Biochemist: Which surface of the target does the binder cover? The target is a ribosomal protein eL8/eL30/eS12/Gadd45 domain-containing protein from Clostridia, and the design is a 70-residue minibinder.

Target sequence: MENKQKLLSAVSLCRKAGKLIMGFDAVRESVMSGKAWLVLLAADVSDGTAKRMARTCEDITECRRMPLTQLELCGISYKKVGVYSVLDENLANLCSQYLADEKEENE

Starting binder: SEEARRENKRRRLLSNPDILEAATRSFAASVRSAIEKGEATREGMERIISSYETTLEHIASMIRTVLALP

In silico complex, binder last:
């Protein structure tokens, strides 16, 4: 729970810093233009959406599913958004760190 | 190269002040908004302050991470 809350806070910081892209098409563009350091998928995106985004990111940008649902992310997006990208290397590494810690905790 | 690694570290460190500035502007906007809406309650302000404190912890963590790189 603590790492999940920290991840949510880190994603919020990405938005406040102007370094968060939201929405499938906009995220794909950020990946294809080389601006995306990390792509994050909400826990409850469809498998089809996840596969399409993972295919877009293949060999370009790391794509991770996070343990936050679209409802839990509503405070950041203010609408139902399941796909995000992070445009800053430091912030991307920060988010990745909390994702790794969450995985360690569940094992 | 050593010079390339030093320049990359410098570049990563320099992005952190920009992130801090943006976060601080967001904090200031939240405080102002709460006051203007008549919602500057103890609970509301504590939530805004706590969020900013967590943000500062994130930025400190990012700086420490960069400083630990070779």
């Amino acid at each position: 729970m603590e790492n999940k809350q920290k991840l949510l806070s880190a994603v919020s910081l990405c938005r406040k810093a102007g370094k968060l892209i939201m929405g499938f098409d906009a995220v794909r563009e950020s990946v294809m233009s080389g601006k995306a350091w990390l792509v994050l998928l909400a826990a409850d995106v469809s498998d089809g959406t996840a596969k399409r985004m993972a295919r877009t990111c293949e060999d370009i940008t790391e794509c991770r599913r996070m343990p936050l649902t679209q409802l839990e992310l509503c405070g950041i997006s203010y609408k139902k958004v399941g796909v995000y990208s992070v445009l800053d290397e430091n912030l991307a590494n920060l988010c990745s760190q909390y994702l790794a810690d969450e995985k360690e905790e569940n094992e | 190269s050593e010079e390339a690694r030093r320049e990359n570290k410098r570049r990563r460190l320099l992005s952190n002040p920009d992130i801090l500035e943006a976060a601080t502007r967001s904090f200031a906007a939240s405080v102002r908004s709460a006051i203007e809406k008549g919602e500057a309650t103890r609970e509301g302000m504590e939530r805004i302050i706590s969020s900013y404190e967590t943000t500062l912890e994130h930025i400190a963590s990012m700086i420490r991470t960069v400083l630990a790189l070779p």

Structural biologist: It covers a mostly helical surface where the target's L13, L91 and L94 form a hydrophobic patch, bordered by S9, K16, E89, N90 and Y98. The binder lays I19, H58 and M62 across that patch, while its R11 and R12 reach the polar rim. All the structures and outcomes here are predictions from models, with no experimental test behind them.

Biochemist: What does A23→L do in the binder's first helix?

Structural biologist: The modelled interaction gets much weaker. A23 only grazes the target's L13, and with leucine there is no reliable placement for the binder. The larger side chain may not fit, so the starting design remains the incumbent, our best so far.

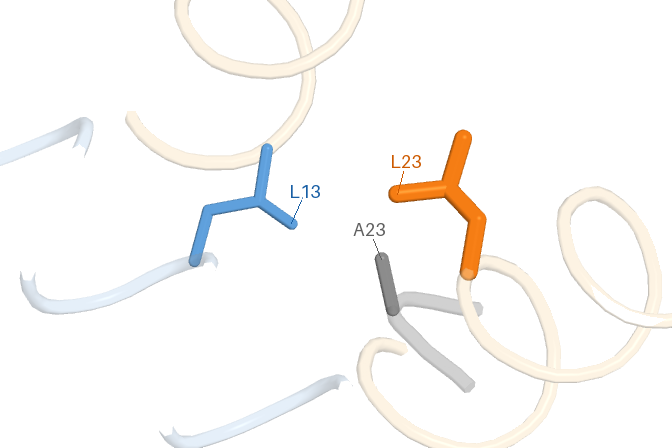
A23→L beside the target's L13, with the old side chain gray, the new one orange and target residues blue. The close-ups each come from a single predicted structure, whose polar contacts are dashed; the text follows the consensus of the predictions, so the two can differ.

Biochemist: And R12→Y, in the same helix?

Structural biologist: That is predicted to be very damaging. R12 lies against the target's E89 and hydrogen-bonds to N90, including through the backbone. The mutant has no trustworthy pose, so I can only infer that a rigid aromatic ring suits this rim poorly.

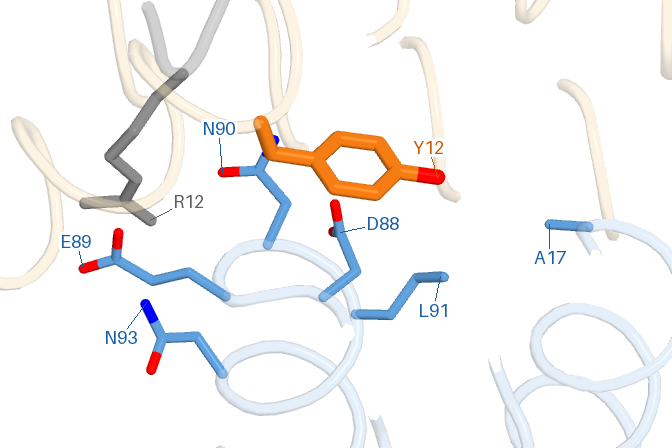
R12→Y with the target's D88, E89, N90 and their neighbours.

Biochemist: What about N16→L, one turn along?

Structural biologist: The predicted effect is positive. N16 hardly reaches the target's N90, whereas leucine rests against it. Even a polar residue offers surface to pack against, and leucine probably covers it better. This mutant becomes the incumbent.

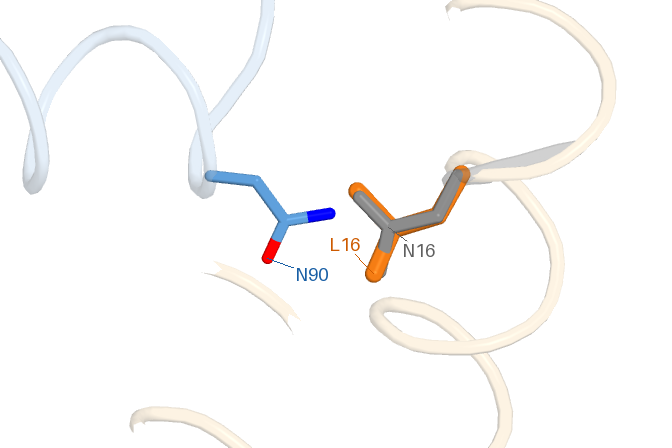
N16→L next to the target's N90.

Biochemist: How do R12→Q, S15→R, H58→K and T65→L fare together?

Structural biologist: The predicted effect is strongly negative. In the incumbent, R12 holds the target's E89 and N90, S15 hydrogen-bonds to D88 and N90, and T65 skims Q97. The binder's H58 sits among the target's K6, S9, A10, L13, L94 and Y98. The mutant cannot be placed with confidence. Disturbing both the rim and that pocket may be too much, but no single change can be blamed.

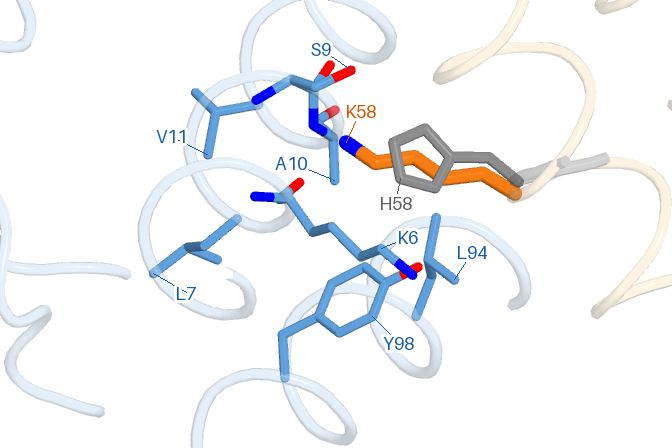
H58→K amid target residues including K6, S9, L94 and Y98.

Biochemist: What happens with S61→Y, in the second helix?

Structural biologist: It is predicted to be tolerated, with no real gain. Serine brushes the target's L94 and Q97, and tyrosine leans on both. Extra contact at this edge apparently adds little, and the incumbent stays.

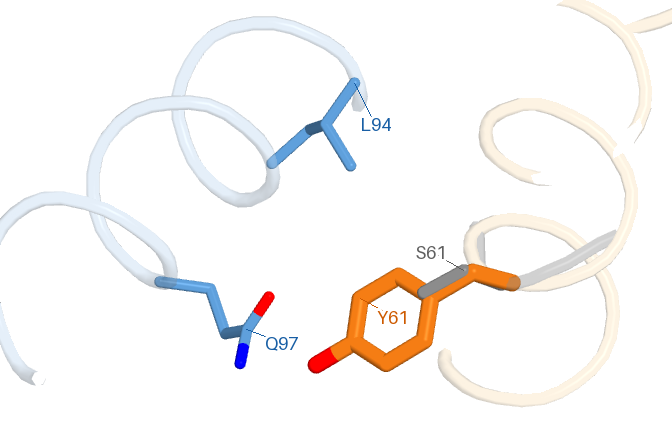
S61→Y beside the target's L94 and Q97.

Biochemist: And the combination of S15→H, S26→D, H58→W and T65→S?

Structural biologist: The modelled interaction gets far weaker. D26 gains a salt bridge to the target's K16, but H15 trades hydrogen bonds to D88 and N90 for contact with K19 and D88, and S65 has no steady partner. W58 leaves the histidine's pocket to lie on the target's N90, L91 and L94. The binder shifts, its R12 losing E89 and its M62 losing L91. Tryptophan may be too bulky, though it is not tested alone.

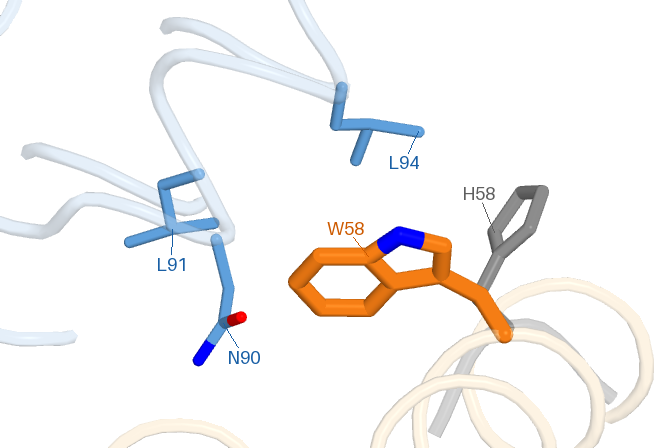
H58→W with the target's N90, L91 and L94.

Biochemist: What does T55→D do in the second helix?

Structural biologist: The modelled interaction gets much stronger. Aspartate keeps threonine's contact with the target's L13 and adds a salt bridge to K16, which also gains a hydrogen bond from the binder's S51. Pairing that lysine's charge beside the hydrophobic patch probably explains the gain. The incumbent now carries L16 and D55.

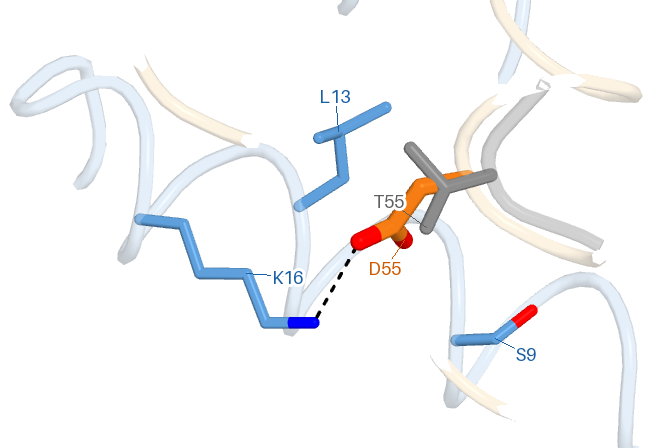
T55→D with the target's S9, L13 and K16.

Biochemist: How about R12→M, S26→K, M62→L and V66→R?

Structural biologist: That set is predicted to be very damaging. M12 lacks arginine's hydrogen bonds to the target's N90 and scarcely meets E89. L62 keeps the target's N90 and L94 but loses L91, and K26 puts a positive charge against K16. R66 does gain a hydrogen bond to N90, while the binder's T54 loses the target's M1. Lost contacts and charge repulsion could both contribute.

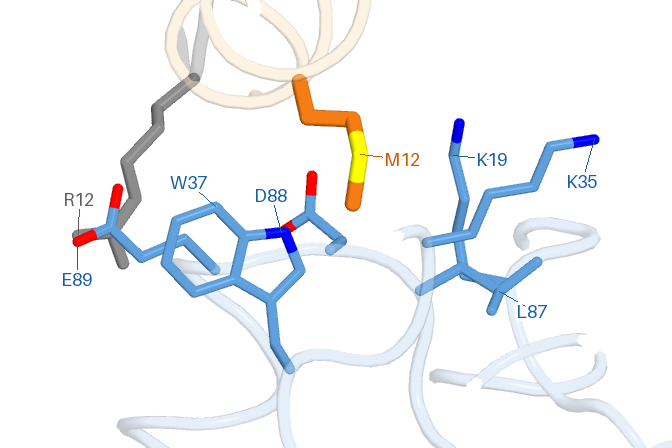
R12→M with target residues including K19, D88 and E89.

Biochemist: And R12→L, S15→T, A22→E and T65→F?

Structural biologist: The predicted effect is neutral, so none is carried forward. L12 lies against the target's E89 and N90 and preserves the backbone hydrogen bond to N90. T15 bonds to D88 as well as N90, E22 stays on A17, and F65 newly reaches Q97. Arginine seems replaceable at binder position 12, although the other changes might offset a loss.

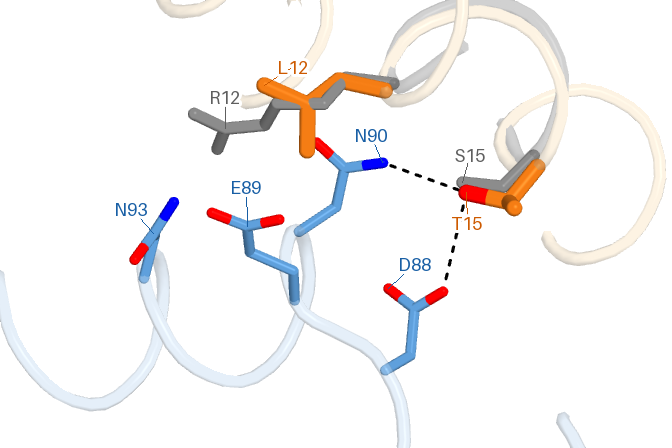
R12→L and S15→T with the target's D88, E89, N90 and N93.

Biochemist: What does S61→H do?

Structural biologist: The modelled interaction is about as strong as before. Where serine just brushes the target's L94, histidine contacts L94 and Q97 and hydrogen-bonds to the latter. As with tyrosine, more contact here does not displace the incumbent.

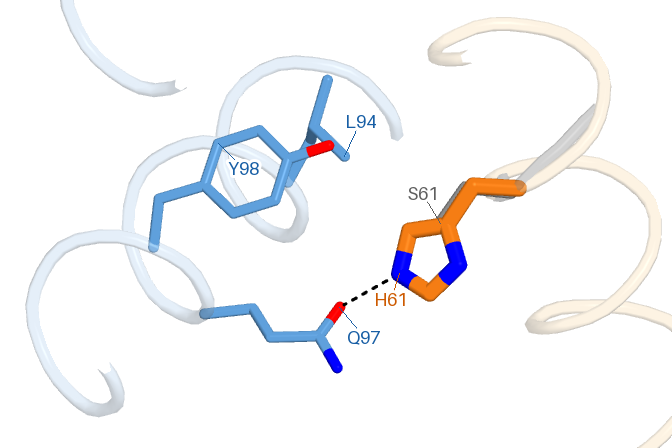
S61→H near the target's L94, Q97 and Y98.

Biochemist: Suppose S61→H comes with E2→A, P17→V and E21→A.

Structural biologist: Together they are predicted to be advantageous, and all four enter the incumbent. The contacts don't explain it. Binder positions 2, 17 and 21 have no steady target partner before or after, H61 only skims the target's L94 and Y98, and the binder's S15 loses its hydrogen bond to N90. Replacing proline might steady the first helix, or removing two negative charges might help, but neither idea is tested separately.

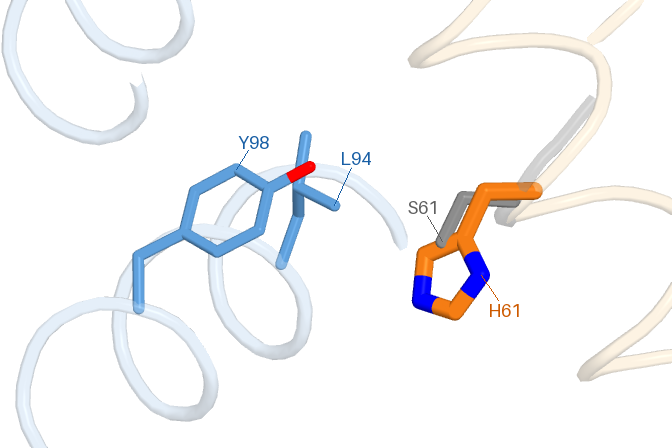
S61→H with the target's L94 and Y98.

Biochemist: How does R12→K fare?

Structural biologist: It is predicted to be tolerated, and the incumbent keeps arginine. Lysine retains the salt bridge to the target's E89 and the backbone hydrogen bond to N90. It gives up the packing against E89 and the other bond to N90, which suggests those are dispensable here.

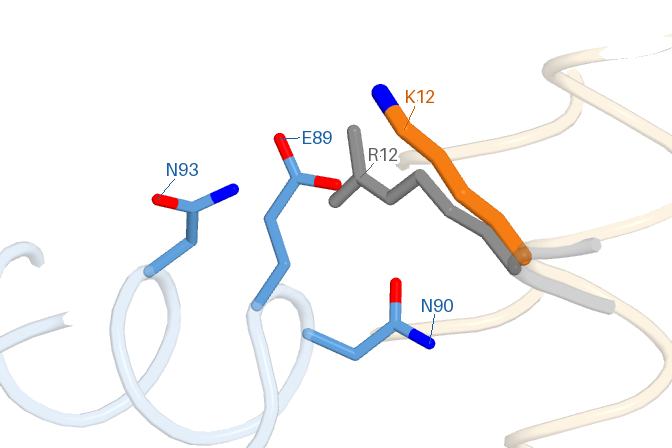
R12→K beside the target's E89, N90 and N93.

Biochemist: And R12→K together with L16→S, T54→I and H58→E?

Structural biologist: Here the predicted effect is strongly negative. K12 still holds the target's E89 and N90, S16 swaps packing on N90 for a hydrogen bond, and I54 grazes S9 as threonine does. E58 touches only S9, losing the target's K6, L13, L94 and Y98 along with histidine's hydrogen bonds. Since R12→K alone is neutral, I suspect the charge in that partly hydrophobic pocket, perhaps compounded by losing L16.

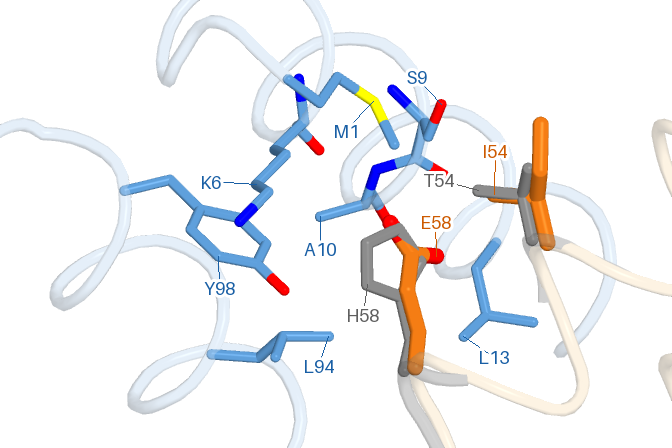
H58→E and T54→I with target residues including S9, L13, L94 and Y98.

Biochemist: What about H58→F by itself?

Structural biologist: The modelled interaction is essentially unchanged, so histidine stays. Phenylalanine occupies the same pocket and also touches the target's A10, but cannot make the hydrogen bonds to S9 and Y98. Elsewhere, the binder's R11 loses its salt bridge to E89. Filling the pocket with a suitably sized ring seems to matter more than those hydrogen bonds.

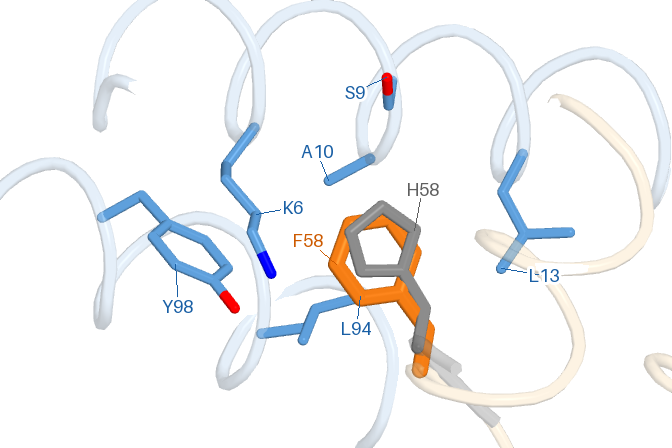
H58→F among the target's K6, S9, A10, L13, L94 and Y98.

Biochemist: What does N8→A do, early in the first helix?

Structural biologist: Its predicted effect is neutral, and it is not kept. Asparagine makes glancing contact with the target's E89, and alanine has no lasting contact, so there is probably little to lose.

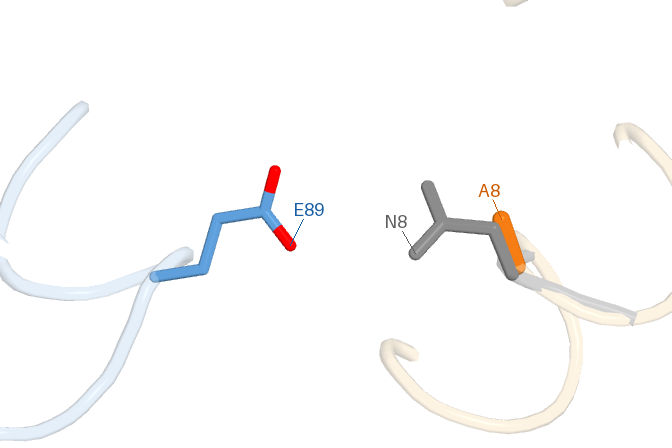
N8→A near the target's E89.

Biochemist: And N8→S?

Structural biologist: That too is predicted to be tolerated, leaving the incumbent in place. Serine also lacks a steady target partner, which supports the idea that asparagine's brush with E89 contributes little.

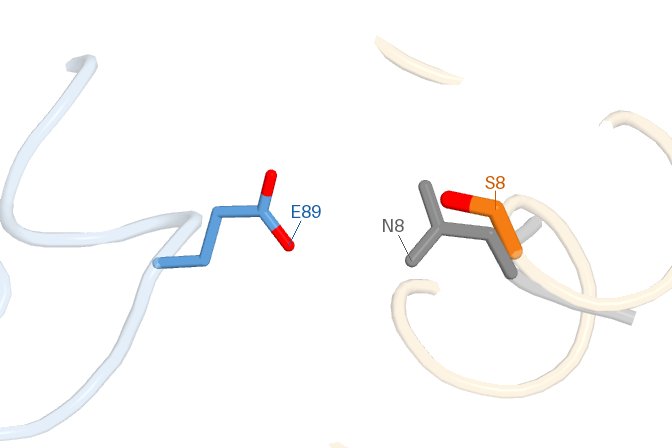
N8→S near the target's E89.

Biochemist: Which design is best overall?

Structural biologist: The one carrying E2→A, N16→L, P17→V, E21→A, T55→D and S61→H. Its modelled interaction is much stronger than the starting design's, and its interface is predicted with confidence.

Final binder: SAEARRENKRRRLLSLVDILAAATRSFAASVRSAIEKGEATREGMERIISSYETDLEHIAHMIRTVLALP

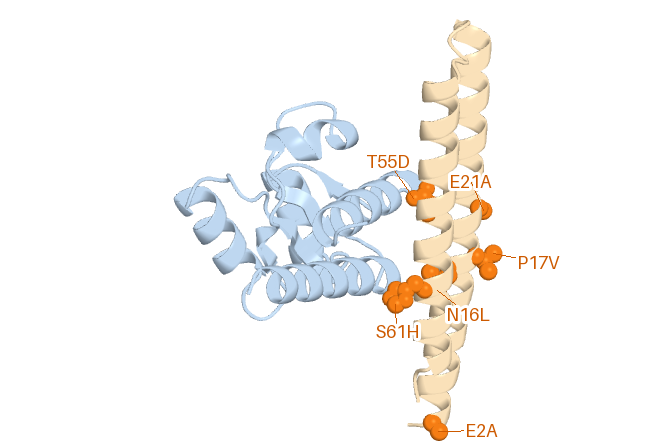
The whole final complex, with the target pale blue, the binder pale orange and side chains that differ from the start as orange spheres.

Biochemist: So what does this target want from a binder?

Structural biologist: The predictions favor a hydrophobic centre with well-matched edges. The binder's I19 covers the target's L13, A17 and L91, and its M62 covers N90, L91 and L94, though neither is varied alone. Binder position 58 suits a single ring, histidine or phenylalanine, in the pocket lined by the target's S9, L13, L94 and Y98. The clearest predicted gains come from aspartate at 55, pairing with the target's K16, and leucine at 16, resting on N90. At binder position 12, arginine, lysine and, in one combination, leucine all preserve the backbone hydrogen bond to N90.

The predictions argue against leucine at binder position 23 and tyrosine at 12. Less certainly, because the evidence comes from combined changes, they disfavor lysine, glutamate or tryptophan at 58 and a positive charge facing the target's K16. Extra contact from binder position 61 brings no predicted benefit on its own.